# Minibinder edits against NADH-quinone oxidoreductase subunit C

The target was bacterial NADH-quinone oxidoreductase subunit C.

Target sequence: MATPAEIAERVQAQFGTAVLETVLEGRLPHLVVEAGRLQEVCAFLRESPELKFDFLSAVAGVDLGEQLQAVYLLYSYAHHHAFTLKVNAPRDNPVVPTVSGIWPAADWHERETFDLMGIRFSGHPDLRRILLPEDWVGHPLRKDYKYPESYDGITLRRDEEDWPDPGAEALYK

Starting binder: GYSVAERMYLLMQLFIRLMQFYINADDDGDDDDDDEDGVANYERAYEVFLRLFRIYIHRFHRERRRRRR

Modelled complex:
């Protein structure tokens, strides 16, 4: 079991200039990594015998304003340690490399992040929405997103307070 | 595409993971809960979940009516 500081030191030793920021305090210790070096860093984290991050728990998107951020929650079942990577991309062209070639679970996690936040994962084998309907417009986790008034005849407004689900009422009346 | 039932299952799995992530990120000192509009990231995720769940329940009822024919 390696500490977050030990994990960060190993990545820094191997990929020095690719590590843009190191944050070891708080509940989510992490590295911010240059997008162009993400796949190398991830492969190292998975393959190194002392690290052996064999499990990708989640990929999440964060809207930082002028940048969007992909967050990778990693775990090692072999060593029982966790770590986090973050990658930033410009809001106007938010592209990061896929890690689906390193962890097969990234296939669906990246689709979720694309669907909800709009980060594109270059090299992904089938990047398309997975939660929202195919004809949905926009990415609802973005800070500036506004829901349409309705979708497919279903109201999306919450200002009608605690009224019953309109879909259920419509179906029976 | 996925069936309505498969999408509801995916929605449940992903909702738990997203909420856990955003709650933990708020405690990480990333200032996510004090952004410009005062809406925390976990609140945005919750709002997505509520609307997706409503849409899928509506579609589930429509599909059940079609199959009963």
């Amino acid at each position: 079991m390696a500490t977050p500081a030990e994990i960060a030191e190993r990545v820094q030793a191997q990929f020095g200039t690719a590590v843009l920021e190191t944050v070891l305090e708080g509940r989510l210790p992490h590295l911010v990594v240059e997008a162009g070096r993400l796949q190398e860093v991830c492969a190292f984290l998975r393959e190194s015998p002392e690290l052996k991050f064999d499990f990708l728990s989640a990929v999440a998107g964060v809207d930082l304003g002028e940048q969007l951020q992909a967050v990778y929650l990693l775990y090692s079942y072999a060593h029982h340690h966790a770590f986090t990577l973050k990658v930033n991309a410009p809001r106007d062209n938010p592209v990061v490399p896929t890690v689906s070639g390193i962890w097969p679970a990234a296939d669906w996690h990246e689709r979720e992040t694309f669907d909800l936040m709009g980060i594109r994962f270059s090299g992904h084998p089938d990047l398309r929405r997975i939660l929202l309907p195919e004809d949905w417009v926009g990415h609802p986790l973005r800070k500036d997103y506004k829901y349409p008034e309705s979708y497919d005849g279903i109201t999306l407004r919450r200002d009608e307070e605690d009224w019953p689900d309109p879909g259920a009422e419509a179906l029976y009346k | 595409g996925y069936s309505v039932a498969e999408r509801m299952y995916l929605l449940m799995q992903l909702f738990i993971r997203l909420m856990q992530f955003y709650i933990n990120a708020d405690d990480d000192g990333d200032d996510d809960d004090d952004d410009e509009d005062g809406v925390a990231n976990y609140e945005r995720a919750y709002e997505v979940f509520l609307r997706l769940f409503r849409i899928y329940i509506h579609r589930f009822h429509r599909e059940r009516r079609r199959r009963r024919r």

All structures and binding changes were predicted by computer, not measured in the lab.

## Helix 2 and the target's Arg27 loop

The first variant made the edits L50I/H58N in the starting binder, the initial reference. On binder helix 2, Leu50 had rested against target Arg158, and His58 against target Ile154. The pair did not appreciably change predicted binding, so the reference stayed. Both replacements kept those partners, suggesting that neither contact required the original side chain.

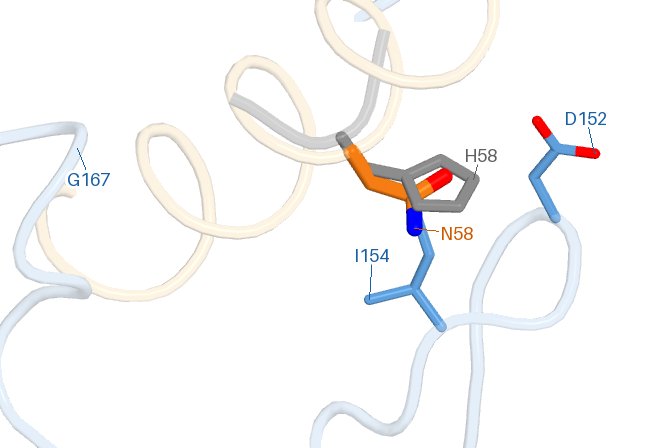
H58N, with the old side chain in gray, the new one in orange, and target Asp152, Ile154 and Gly167 in blue. Each close-up shows one of several predicted models, with close polar atoms joined by dashes; the text counts only contacts that most of the models share.

R17G/D27N altered binder helix 1, where Arg17 had grazed target Ser57 and His109, and Asp27 had formed a salt bridge with target Arg27. All told, the variant was predicted to bind about the same and was not kept. Gly17 had no lasting contact and neutral Asn27 lost the bridge, which apparently contributed little.

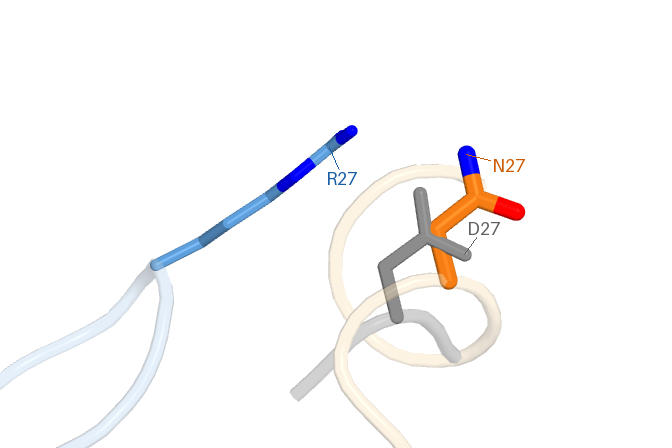
D27N beside target Arg27.

Next came L10F/N24A/A25E/Y56W. Binder Leu10 had leaned on target Trp108, Asn24 had brushed target Arg27, Ala25 had lacked a regular partner, and Tyr56 had hydrogen-bonded to the target's Leu131 backbone. In this variant, predicted recognition of the target was better, and it became the reference.

Phe10 and Trp56 preserved their predecessors' contacts. Ala24 settled against target Leu28, as did binder Phe21, while Glu25 only skimmed the surface. Binder Arg17 also gained a salt bridge to target Glu112. Better nonpolar packing around Leu28 may have helped, but no single edit could be credited.

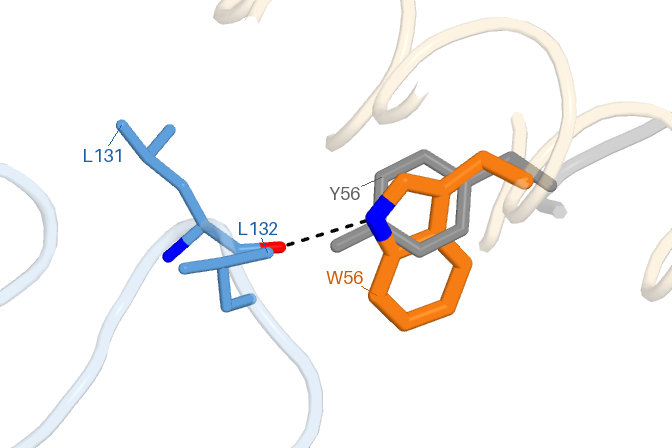
Y56W beside target Leu131 and Leu132.

## The target's Leu141 loop and the surface around Ala60

R44K/R51Y replaced two helix 2 arginines. Arg44 had lain against target Leu141 and Lys143, and Arg51 against target Tyr147 and Leu156, with a hydrogen bond to the latter's backbone. The edits severely hurt predicted binding and were dropped. Lys44 retained only Leu141, while Tyr51 kept Tyr147 and the hydrogen bond. Binder Arg54 and Ile55 both lost their packing against target Ile154, so the shorter lysine or the bulky ring may have shifted the helix.

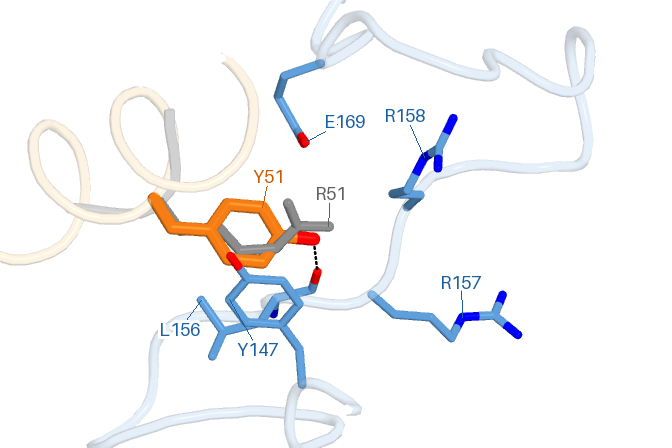
R51Y among target Tyr147, Leu156 and Arg158.

L18A/R44K paired the same lysine edit with a trimming of binder Leu18, which had touched target Ala60. All told, this variant was predicted to bind far more weakly and was discarded. Ala18 only grazed target Glu112, and Lys44 scarcely reached target Leu141, Arg142 and Lys143. Two large losses sharing R44K suggested that arginine's reach and broad, flat tip mattered there, although the edit was never tested alone.

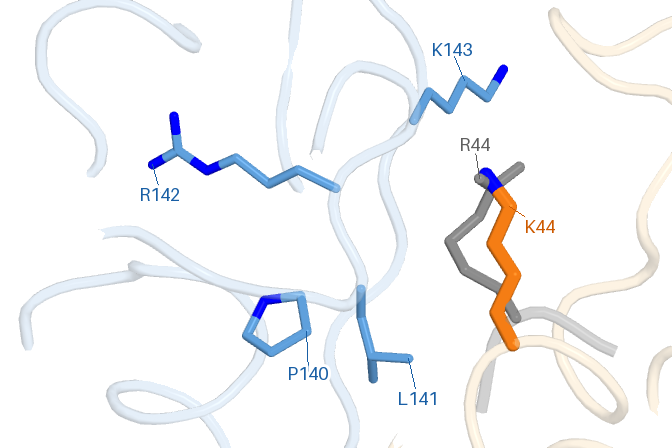
R44K beside target Pro140, Leu141, Arg142 and Lys143.

A24D/L50S changed binder Ala24, which had sat against target Leu28, and Leu50, which by then had no persistent contact. In this variant, predicted recognition was poorer, and the reference stood. Asp24 gave up Leu28 and merely brushed target Arg27, while Ser50 remained unengaged. Placing a charge beside a nonpolar leucine was the likelier cause, though serine also favors helices less than leucine does.

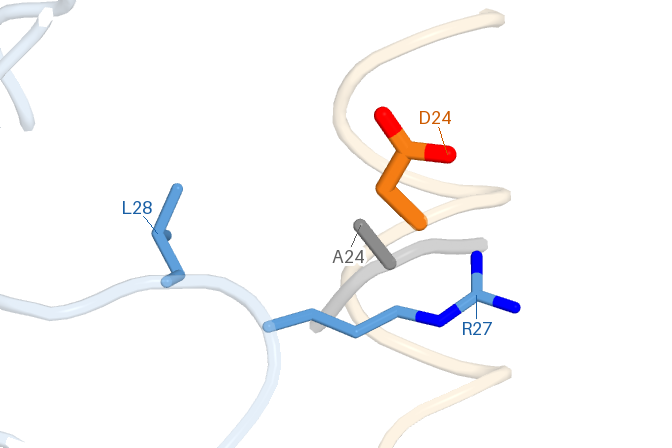
A24D beside target Arg27 and Leu28.

R17E/E47N involved two salt bridges, from binder Arg17 to target Glu112 and from binder Glu47 to target Arg158. The edits left predicted binding essentially unchanged and were not carried forward. Both bridges disappeared, with Glu17 now against target Ala58 and Asn47 still against Arg158. Neither bridge seemed essential, although a new one between binder Glu25 and target Lys86 may have compensated.

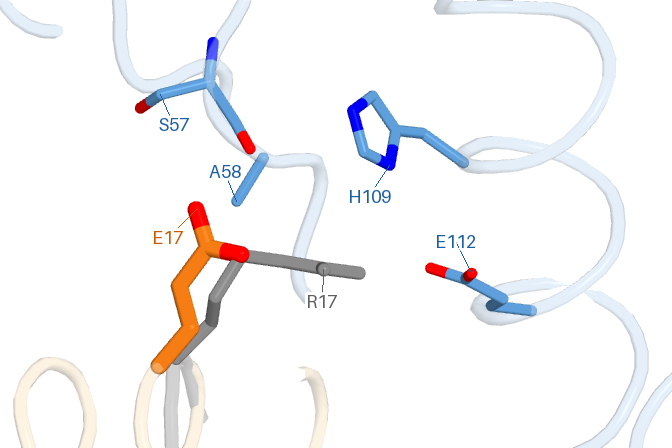
R17E among target Ser57, Ala58, His109 and Glu112.

R17Y/F21K/E36K/R44W spanned both helices and their connecting loop. Binder Phe21 had nestled among target Leu28, Ala60, Val62, Val71 and Leu73. Arg17 had paired with target Glu112, Glu36 had grazed target Lys143, and Arg44 had lain along target Leu141 and Lys143. All told, the variant was predicted to bind far more weakly and was rejected.

It could not be placed reliably on the target, so its contacts were unknown. Putting a charged lysine into Phe21's hydrophobic site was a plausible cause, but losing Arg44, or either remaining edit, could also have contributed.

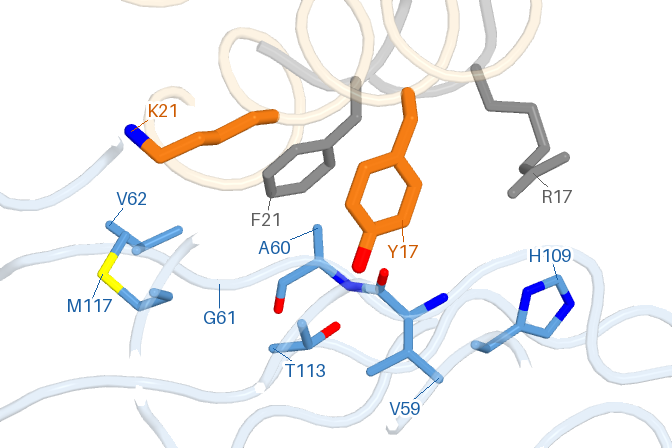
F21K and R17Y laid onto the reference's pose, near target Val59, Ala60, Val62 and His109.

## The target's Leu131 and Trp163 regions

In L14A/E47R, the outgoing binder Leu14 had contacted target Glu112 and Leu131, and Glu47 had bridged to target Arg158. Predicted recognition was better in this variant, which became the new reference.

Ala14 kept both partners, and Arg47 lay against target Trp163. Binder Arg7 gained a salt bridge to target Glu134 and a hydrogen bond to the target's Leu132 backbone, while binder Tyr2 traded target Trp108 for a hydrogen bond to target Arg111. The small alanine may have let helix 1 reseat, and arginine's flat cation suits an aromatic ring, but the two effects were not separated.

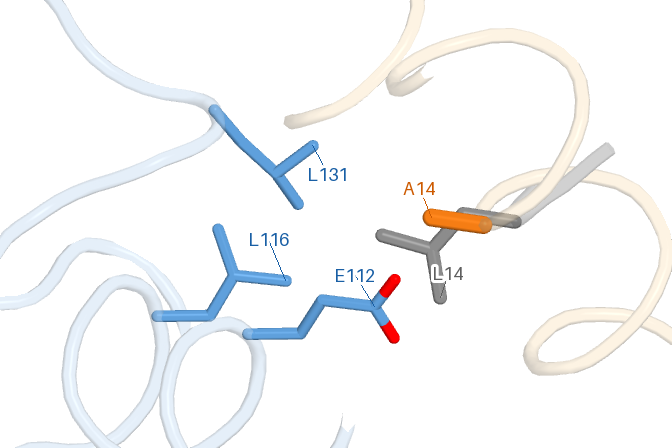
L14A among target Glu112, Leu116 and Leu131.

D26V/L50R changed binder Asp26 and Leu50, neither of which had a stable partner. It made no real difference to predicted binding and was set aside. Val26 stayed unengaged and Arg50 only skimmed target Trp163, consistent with both positions being peripheral.

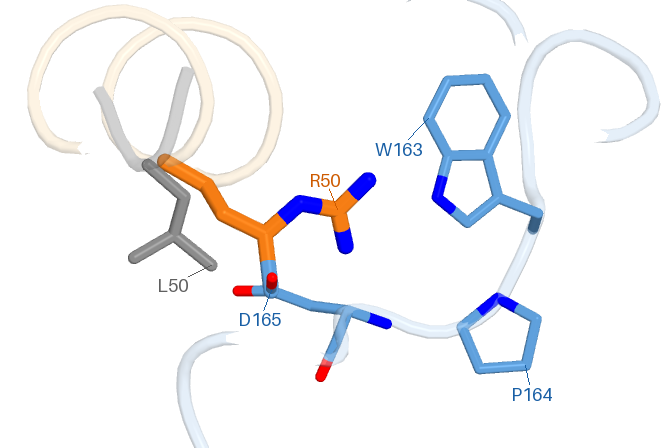
L50R near target Trp163, Pro164 and Asp165.

D30P/L50R combined that arginine with an edit at binder loop residue Asp30, which had lightly touched target Lys86. All told, the variant was expected to bind no differently, leaving the reference in place. Neither new residue held a contact, and the loop apparently accommodated proline's restricted backbone.

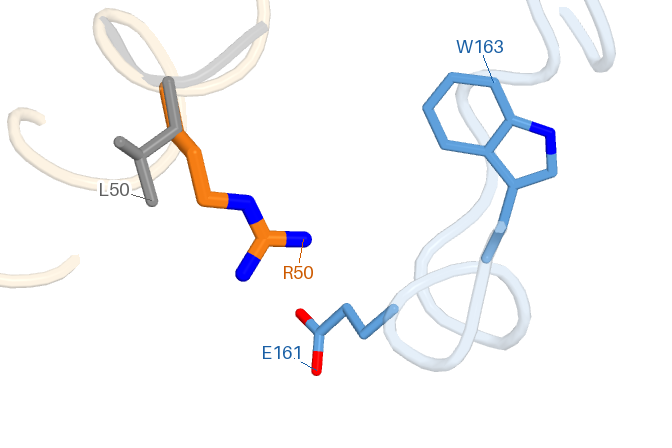
L50R near target Glu161 and Trp163.

E43M/F49Y/L50F/I55T lay entirely on helix 2. Glu43 and Leu50 had lacked steady partners, Phe49 had grazed target Leu116, and Ile55 had fitted against target Trp136, Tyr151 and Ile154. In this variant, modelled recognition was poorer, and the edits were dropped.

Met43, Tyr49 and Phe50 made contact with target Asp165, Leu116 and Trp163, respectively, but Thr55 lost Trp136. A smaller, polar residue in that hydrophobic cluster may have cost more than the added contacts returned, though I55T was not isolated.

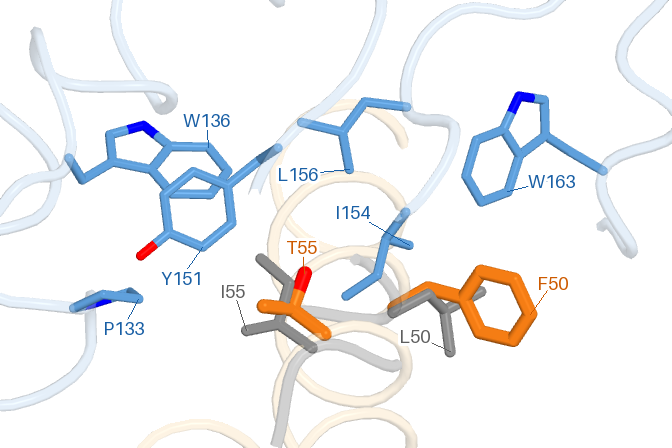
I55T and L50F with target Trp136, Tyr151, Ile154 and Trp163.

## The target's Tyr147 patch and charged rim

Before D27E/R51V, binder Asp27 had bridged to target Arg27. Binder Arg51 had touched target Tyr147, Leu156 and Trp163 and hydrogen-bonded to the Leu156 backbone. The edits did not noticeably alter predicted binding and were not adopted. Glu27 preserved the bridge, while Val51 lost Trp163 and the hydrogen bond but still packed against Tyr147 and Leu156. That packing may have mattered more than the bond, which the earlier Tyr51 had kept.

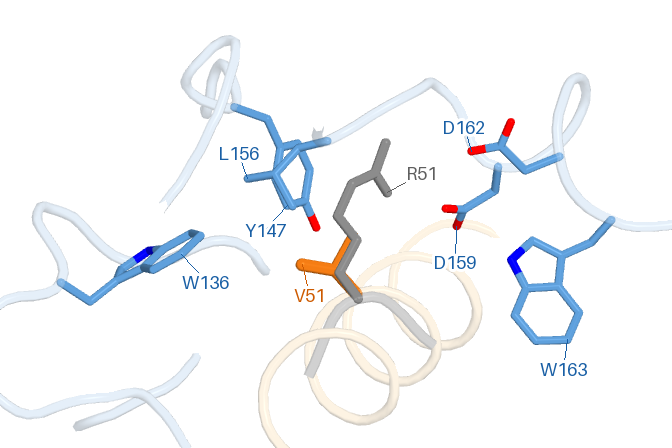
R51V among target Trp136, Tyr147, Leu156 and Trp163.

D27E/L50R again lengthened the binder's partner for target Arg27 and replaced the unengaged Leu50. All told, predicted binding was about the same, and the reference remained. Glu27 held its bridge and Arg50 formed another with target Asp162, but binder Asp35 lost its bridge to target Lys143, perhaps offsetting any gain.

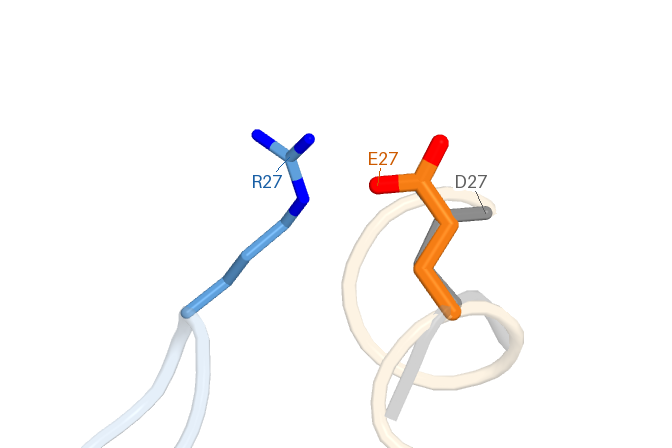
D27E beside target Arg27.

D26V/E43R replaced binder Asp26 and Glu43, both without lasting contacts. In this variant, predicted recognition was intact but no better, so it was not kept. Val26 found no partner, while Arg43 bridged to target Asp165 and other salt bridges came and went. Such surface pairs compete with water, which may explain the lack of benefit.

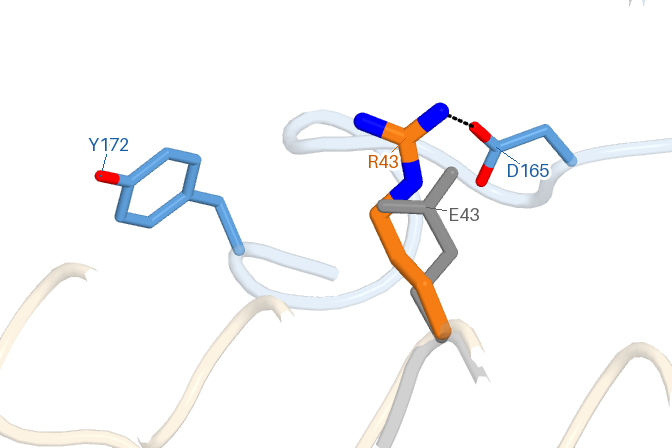
E43R near target Asp165 and Tyr172.

## The whole interface

The best design carried L10F/L14A/N24A/A25E/E47R/Y56W. It was predicted to bind far better than the start, with a confidently modelled interface.

Final binder: GYSVAERMYFLMQAFIRLMQFYIAEDDDGDDDDDDEDGVANYERAYRVFLRLFRIWIHRFHRERRRRRR

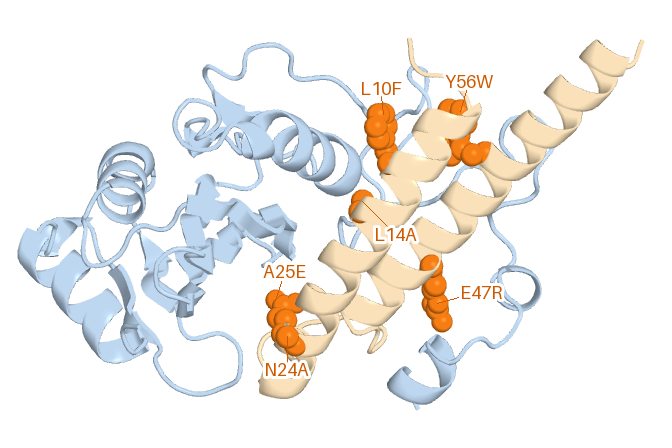
The final complex, with the target in pale blue, the binder in pale orange and side chains that differ from the start as orange spheres.

On binder helix 1, the predictions favored a large hydrophobic residue, Phe21, against the target's Ala60 and Val62 patch, with Leu18 nearby and a small nonpolar Ala24 against target Leu28. Aromatic Phe10 on target Trp108 and compact Ala14 by target Leu131 were also favored, each as part of a group of edits.

On helix 2, they favored the long Arg44 along target Leu141 and Lys143, Arg47 by target Trp163, and hydrophobic Ile55 against target Trp136. Trp56 supplied a hydrogen bond to the target's Leu131 backbone, and position 51 accepted arginine or valine against target Tyr147 and Leu156.

The changes to avoid, all inferred from combined edits, were charge at binder positions 21 or 24, lysine at 44, threonine at 55, and possibly alanine at 18 or tyrosine at 51. Positions 17, 26, 27, 30 and 50 tolerated substitution, and extra salt bridges at the rim brought no clear predicted gain.